The surface covered by the binder is a mixed one. Aromatic side chains make up much of it, a few charged residues lie among them, and stretches of exposed backbone offer hydrogen bonds to any partner that can reach them. It belongs to a DNA (cytosine-5-)-methyltransferase from Eubacteriales, of the enzyme family that methylates cytosine in DNA; the chain studied may be a single domain. The binder was a helical miniprotein of 85 residues. Every structure and every outcome described here was computed, and none has been tested by experiment.

Target sequence: MLVAENVRGFDKLEKNAELFKVFLKNFYNAWGLEARETIKPISVKYVKEKGGNPYLRFDYEMYGKKEWLHVTGSGTWY

Starting binder sequence: GSPLSKREKRILKRALKKHPEAREVLRELFKDYAKAKTTKEKGLAAMEILKELNKAFAHSEKVNKIINKAGPSPEFLNFVASVLQ

Predicted starting complex, target first:
């Protein structure tokens, strides 16, 4: 079970906390039951690169492999 | 994930046809997916396919939403594979 409030960096998201909560629920639900059991959140942080759109960087493990992704302002991810 | 509508399938199909570089990478990833024998191997291969799809359409919110909604279900992956033929 994934709890957004327990992910490292959550308390620093301020106004973006709700975006992350919605993302994490949708991300978890996108995967089948077996895959869901392997998901281990690592951290989340707000990123604004010069000249780029801001996003949340979410780092996680799935099937024991470390991965990361961008959470967009509209709640999609890539 | 959730099943895709006929309209959503059409949108994704058109998007894939317009992205030959992504199609080539995806074809190779689907070969790996087909060869995978264990649950873990299948899962990792599905992750790589979704990662490539999300990357290819990162700047198309409409297409990216469809991929995010679908997830790595066998039905969705079979549909994508059929478009790549």
């Amino acid at each position: 079970m994934l709890v957004a409030e327990n992910v490292r960096g959550f308390d620093k998201l301020e106004k973006n906390a709700e975006l992350f909560k919605v993302f994490l629920k949708n991300f978890y639900n996108a995967w089948g039951l077996e895959a869901r059991e392997t998901i281990k959140p690592i951290s989340v942080k707000y990123v604004k690169e010069k000249g780029g759109n801001p996003y949340l960087r979410f780092d996680y493990e799935m099937y024991g492999k470390k991965e990361w992704l961008h959470v967009t302002g509209s709640g999609t991810w890539y | 994930g959730s099943p895709l509508s006929k309209r959503e399938k059409r949108i994704l199909k058109r998007a894939l046809k317009k992205h030959p570089e992504a199609r080539e990478v995806l074809r190779e990833l689907f070969k790996d997916y087909a060869k995978a024998k264990t649950t873990k191997e299948k899962g990792l291969a599905a992750m790589e396919i979704l990662k490539e799809l999300n990357k290819a359409f990162a700047h198309s919110e409409k297409v990216n939403k469809i991929i995010n909604k679908a997830g790595p279900s066998p039905e969705f992956l079979n549909f994508v594979a059929s478009v790549l033929q």

On the target, the site comprised Asn29, Ala30 and Glu34 in helices, Trp31, Tyr63 and Ser74 in loops, and Met62, Lys65, Glu67, Thr76, Trp77 and Tyr78 in strands. The binder met it mainly with its third and fourth helices. On helix 3, Met47 lay against Trp31, Met62 and Glu67, Leu50 also touched Trp31, and Leu44 touched Tyr63 and Lys65. Glu48 and Lys51 formed salt bridges with Lys65 and Glu67 respectively. On helix 4, Asn64 and Asn68 hydrogen-bonded to the backbone of Trp77, and Glu61 bonded to Ser74. At the binder's first residue, the backbone of Gly1 paired with that of Asn29 and Ala30. This starting design was the first incumbent.

## Design 1: lysine in place of Thr39

For the variant with lysine in place of Thr39, on helix 3, binding to the target was predicted to persist about unchanged, and the incumbent stayed. Thr39 had rested against the target's Glu34, and Lys39 did the same. Lysine's positive charge suits an acidic neighbor in principle, but no salt bridge appeared in the model, which may be why nothing was gained.

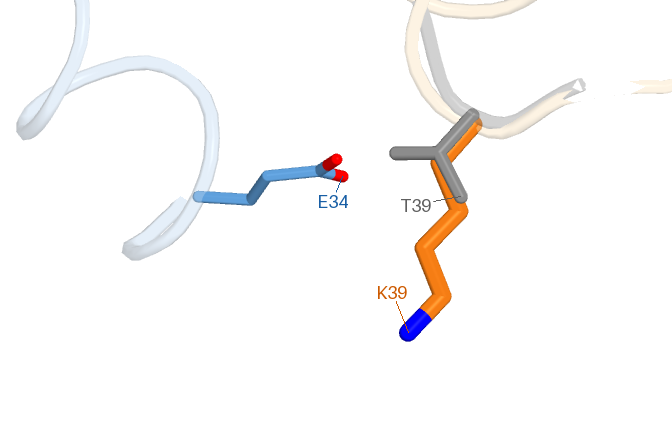
Lysine (orange) in place of the binder's Thr39 (gray), with Glu34 of the target in blue. Each close-up shows one of several predicted models, with close polar atoms joined by dashes; the text goes by what most predictions agree on, which may be fewer bonds.

## Design 2: tyrosine in place of Leu44, aspartate in place of Glu48, isoleucine in place of Asn54

These three substitutions within the binding region, all on helix 3, were together predicted to disfavor binding to the target strongly, and the incumbent was kept. Leu44 had touched Tyr63 and Lys65, Glu48 had held its salt bridge with Lys65, and Asn54 had lain against Tyr78. The variant gave no pose reliable enough to read new contacts from. Aspartate keeps glutamate's charge on a shorter side chain, so a weakened salt bridge is one possible cause, but the three changes cannot be separated.

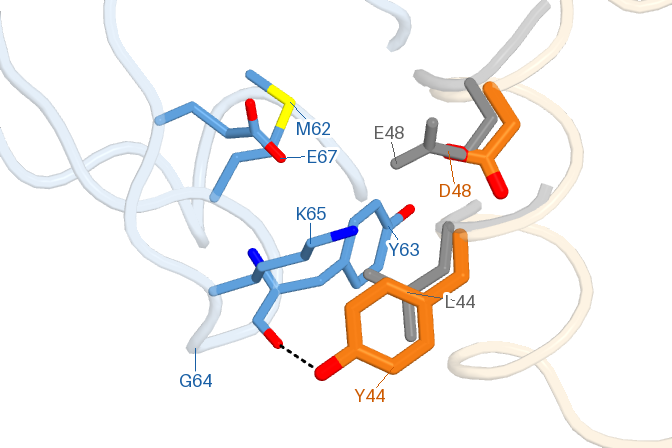
Tyrosine in place of Leu44 and aspartate in place of Glu48 on the binder, with Met62, Tyr63, Lys65 and Glu67 among the target residues drawn.

## Design 3: tyrosine in place of Lys51

In the variant with tyrosine in place of Lys51, on helix 3, recognition of the target was predicted to be poorer, so the incumbent remained. Lys51 had formed a salt bridge with the target's Glu67, although it also sat near the like charge of Lys65. Tyr51 made no lasting contact with the target. The likely reason is the loss of the positive charge that had paired with Glu67.

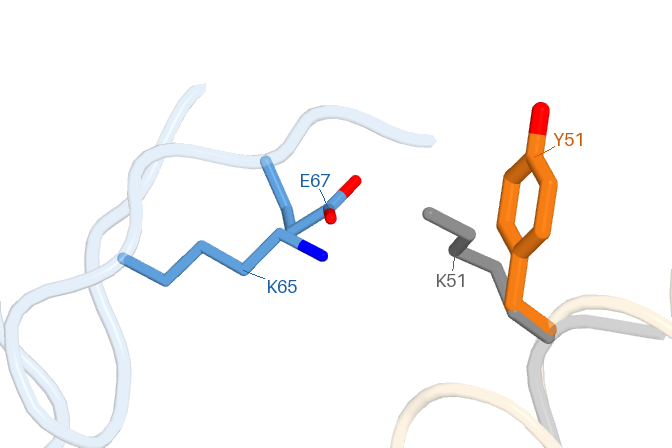
Tyrosine in place of the binder's Lys51, with Lys65 and Glu67 of the target.

## Design 4: arginine in place of Lys40

Grafting arginine in place of Lys40, on helix 3, onto the incumbent was predicted to leave its grip on the target about unchanged, and the substitution was not adopted. Lys40 had lain against Tyr63. Arg40 kept that contact and added a hydrogen bond from its side chain to the backbone of Tyr63. The two residues carry the same charge, which fits the similar outcome; the extra bond brought no visible benefit.

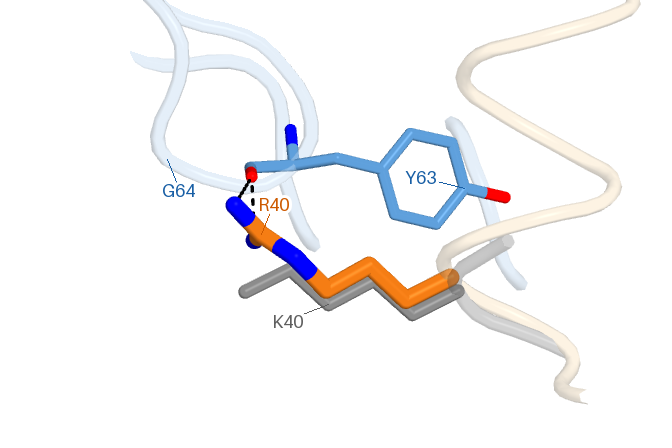
Arginine in place of the binder's Lys40, with Tyr63 and Gly64 of the target.

## Design 5: valine in place of Ala46, tyrosine in place of Glu52, glycine in place of Pro72

For the variant carrying these three substitutions, two on helix 3 and one in a loop, binding to the target was predicted to improve, and it became the incumbent. Val46 gained contact with Trp31, where Ala46 had made none that lasted. Neither Glu52 nor Tyr52 held a steady contact. Pro72 had lain against Trp31, whereas Gly72 came only marginally near Ala30. Met47, itself unaltered, exchanged Glu67 for Tyr63. Valine's larger nonpolar side chain may have helped beside tryptophan, but the gain belongs to the set and cannot be assigned to one member.

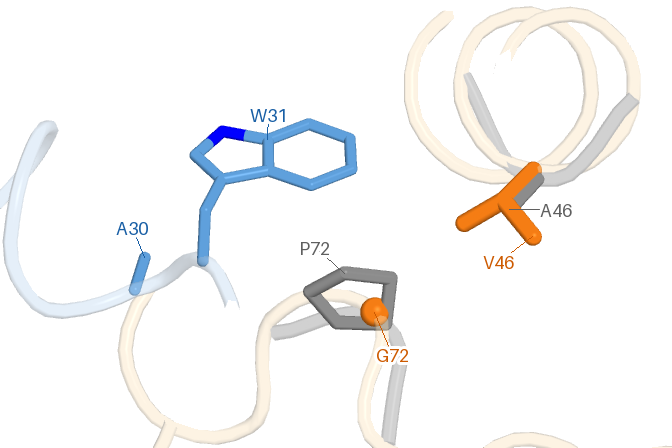
Glycine in place of Pro72 and valine in place of Ala46 on the binder, with Ala30 and Trp31 of the target.

## Design 6: leucine in place of Ala58

Leucine in place of Ala58, in the loop before helix 4, was predicted to disfavor binding to the target, and the incumbent was retained. Both residues touched Tyr78, so the larger side chain won no new partner. Meanwhile Met47 lost its contact with Trp31. That loss may account for the poorer result, though the model does not show how the two positions were linked.

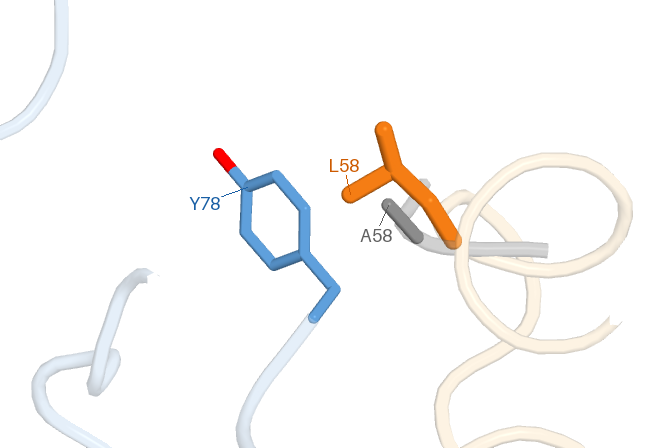
Leucine in place of the binder's Ala58, with Tyr78 of the target.

## Design 7: tyrosine in place of Gly72

In the variant with tyrosine in place of Gly72, a loop position, recognition of the target was predicted to be poorer, and glycine stayed. The contacts suggested otherwise. Tyr72 lay against Trp31 and its backbone hydrogen-bonded with that of Ala30, Met47 regained Glu67, and Asn68 gained hydrogen bonds to Thr76 and Trp77. Nothing in this list explains the decline.

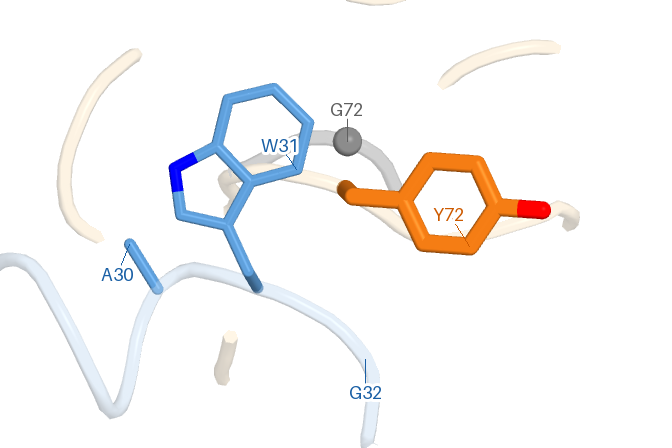
Tyrosine in place of the binder's Gly72, with Ala30, Trp31 and Gly32 of the target.

## Design 8: arginine in place of Lys40, on the newer incumbent

Grafting arginine in place of Lys40 onto the incumbent, now with Val46, Tyr52 and Gly72, was predicted to leave its grip on the target much as it was; lysine was kept. As in the earlier background, Arg40 touched Tyr63 and its side chain hydrogen-bonded to that residue's backbone. The repeat suggests that this edge of the site accepts either long, positively charged side chain.

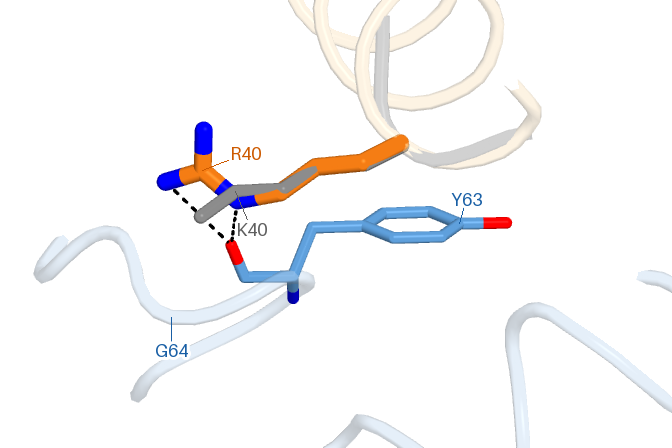
Arginine in place of Lys40 on the newer incumbent, with Tyr63 and Gly64 of the target.

## Design 9: methionine in place of Asn54

For the variant with methionine in place of Asn54, on helix 3, binding to the target was predicted to deteriorate, and the incumbent stood. Asn54 had touched Tyr78; Met54 touched both Tyr78 and Trp77. Elsewhere, however, Gly1 lost its backbone hydrogen bonds with Asn29 and Ala30, and Met47 lost Trp31. The added nonpolar contact probably did not repay those losses.

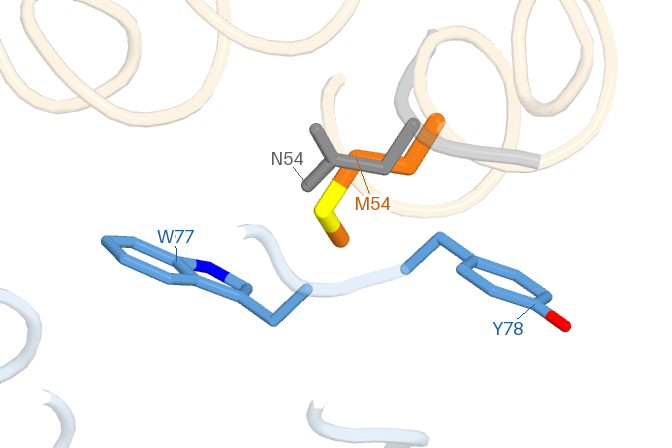
Methionine in place of the binder's Asn54, with Trp77 and Tyr78 of the target.

## Design 10: glutamine in place of Asn68

Glutamine in place of Asn68, on helix 4, was predicted to disfavor binding to the target strongly, and asparagine was retained. Gln68 still hydrogen-bonded to the backbone of Trp77 and touched its side chain, and it added contact with Thr76. But Asn64 lost its own bond to the backbone of Trp77, Gly1 lost one to Ala30, and Met47 gave up Tyr63 for Glu67. Glutamine has the same amide group on a longer side chain, and that extra length may have disturbed the neighboring contacts.

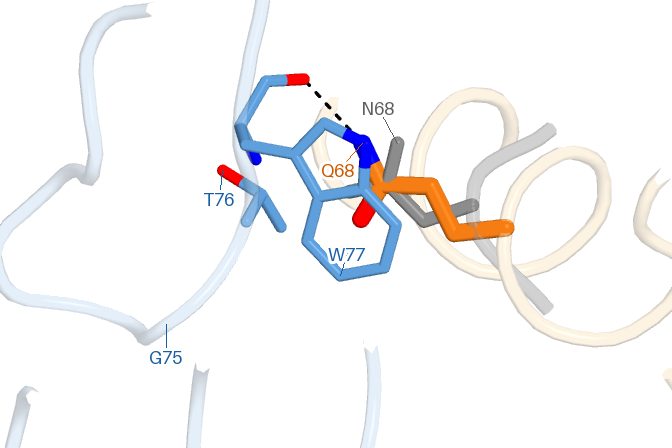
Glutamine in place of the binder's Asn68, with Gly75, Thr76 and Trp77 of the target.

## Design 11: arginine in place of Ala58

In the variant with arginine in place of Ala58, in the loop before helix 4, recognition of the target was predicted to be better, and it became the incumbent. Arg58 touched Tyr78, as Ala58 had and as leucine had when tried there. Contact with the ring therefore cannot explain the gain by itself. Arginine differs from both in its positive charge, which may suit a place beside an aromatic residue.

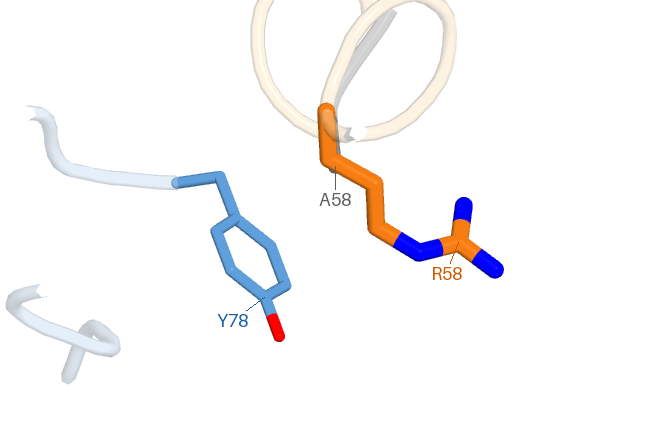
Arginine in place of the binder's Ala58, with Tyr78 of the target.

## Design 12: isoleucine in place of Arg58, serine in place of Asn64, isoleucine in place of Ala70

Grafting these three substitutions, one in the loop and two on helix 4, onto the incumbent was predicted to loosen its grip on the target greatly, and none was kept. Arg58 had touched Tyr78, Asn64 had hydrogen-bonded to Thr76 and to the backbone of Trp77, and Ala70 had come only marginally near Ala30. No trustworthy pose emerged for the variant. Serine is shorter than asparagine and may not have reached both partners, but the blame cannot be divided among the three.

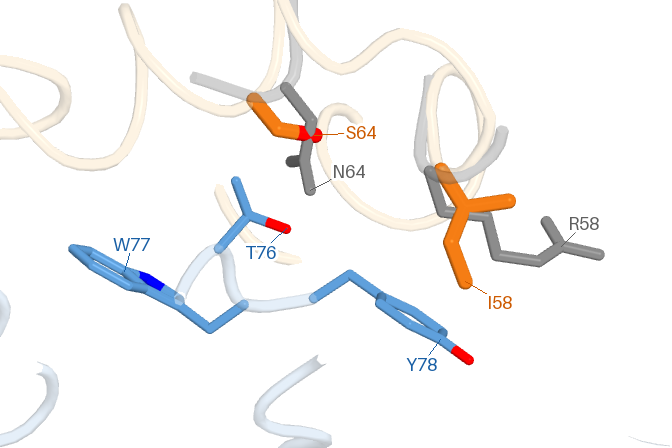
Serine in place of Asn64 and isoleucine in place of Arg58, laid onto the earlier design's pose, with Thr76, Trp77 and Tyr78 of the target.

## Design 13: glycine in place of Ala70

For the variant with glycine in place of Ala70, near the end of helix 4, binding to the target was predicted to improve, and glycine was carried forward. Both residues made at most a marginal approach to Ala30. The direct contacts therefore leave the gain unexplained.

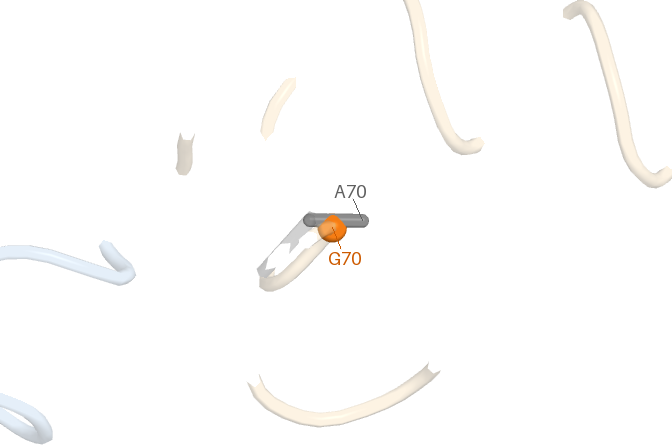
Glycine in place of the binder's Ala70, with no target residue close enough to be drawn.

## Design 14: lysine in place of Thr39, methionine in place of Lys40, alanine in place of Val46

These three substitutions on helix 3 were together predicted to have a roughly neutral influence on binding to the target, and the incumbent stayed. Each new residue kept its predecessor's partner: Lys39 touched Glu34, Met40 touched Tyr63, and Ala46 touched Trp31. That continuity fits the result, although opposing small effects could also have cancelled.

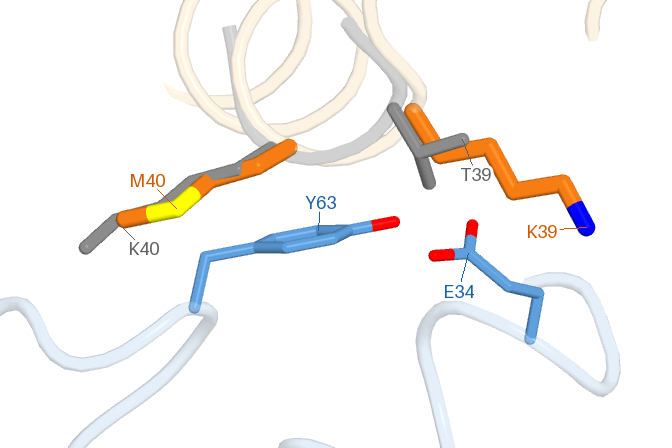
Lysine in place of Thr39 and methionine in place of Lys40 on the binder, with Glu34 and Tyr63 of the target.

## Design 15: phenylalanine in place of Asn64

In the variant with phenylalanine in place of Asn64, on helix 4, recognition of the target was predicted to be far poorer, and the incumbent was kept. Asn64 had hydrogen-bonded to Thr76 and to the backbone of Trp77; Phe64 only rested against Thr76. Met47 shifted to Phe27 and Tyr60 and lost Tyr63, while Gly1 lost its bond to Ala30 and Thr39 its contact with Glu34. Phenylalanine's side chain cannot hydrogen-bond as asparagine's does, which probably contributed to the decline.

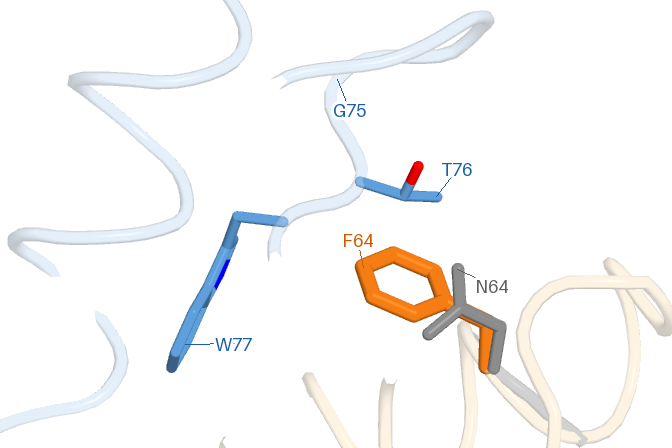
Phenylalanine in place of the binder's Asn64, with the old binder laid onto the new pose and Gly75, Thr76 and Trp77 of the target.

## Design 16: arginine in place of Met47

Grafting arginine in place of Met47, on helix 3, onto the incumbent was predicted to loosen its grip on the target severely, and methionine remained. Met47 had touched Trp31, Met62 and Tyr63. Arg47 kept Met62, reached Tyr60, Lys65 and Glu67, and hydrogen-bonded through its side chain to the backbone of Lys65, but it lost Trp31 and Tyr63. Glu48 also lost its salt bridge with Lys65. A likely reason is that a positive charge replaced a nonpolar side chain close to the target's own lysine.

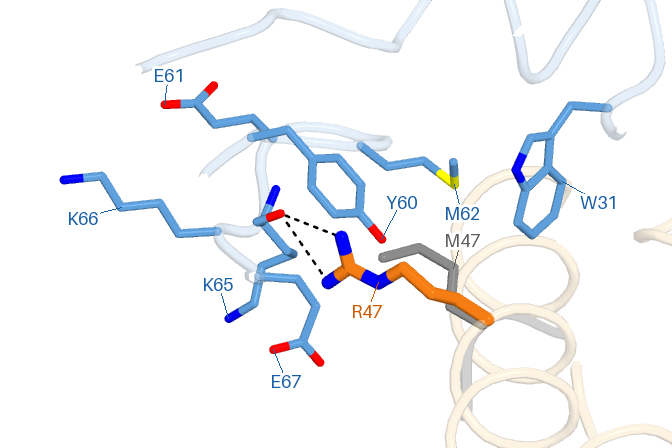
Arginine in place of the binder's Met47, with Trp31, Tyr60, Met62, Lys65 and Glu67 among the target residues drawn.

## The best design

The best design overall was the thirteenth, which carried valine at 46, tyrosine at 52, arginine at 58, and glycine at 70 and 72. Its binding was predicted to be far better than that of the starting design.

Final binder sequence: GSPLSKREKRILKRALKKHPEAREVLRELFKDYAKAKTTKEKGLAVMEILKYLNKAFRHSEKVNKIINKGGGSPEFLNFVASVLQ

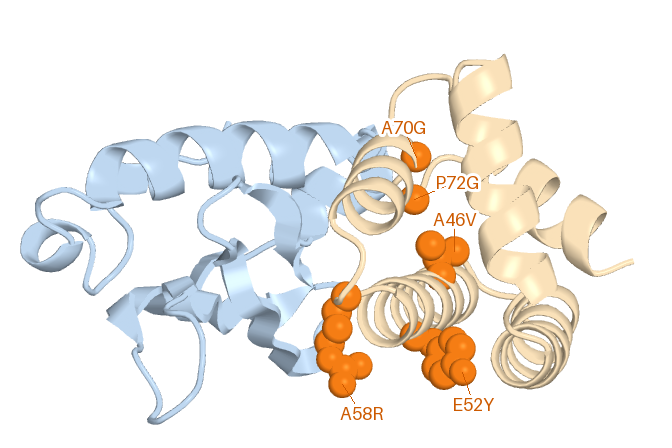
The whole final complex, with the target in pale blue, the binder in pale orange, and the side chains that differ from the start as orange spheres.

## What this target wants from a binder

The predictions favored a nonpolar center flanked by specific polar contacts. Position 47 called for a flexible, uncharged side chain such as methionine against Trp31, Met62 and Tyr63; arginine there was strongly disfavored. Position 51 favored lysine, opposite Glu67, over tyrosine. Leu44 and Glu48 were changed only in a group that failed, so keeping them is prudent rather than proven.

On helix 4, asparagine was favored at 64 and 68, facing Thr76 and Trp77. Phenylalanine at 64 and the slightly longer glutamine at 68 were both predicted to be costly, so neither bulk nor a retained hydrogen bond was enough. Asparagine was also preferred to methionine at 54, despite methionine's wider contact. Beside Tyr78, position 58 favored arginine over alanine or leucine.

The periphery was more forgiving. Position 40 accepted lysine or arginine, and lysine at 39 was neutral. Methionine at 40 and alanine at 46 were tolerated, though only when tested together. Glycine was favored over alanine at 70 and over tyrosine at 72, for reasons the contacts do not show; its advantage over proline at 72 was never isolated. The broader caution is against adding bulk merely to gain contacts, since several larger side chains touched more of the target and were still predicted to bind less well.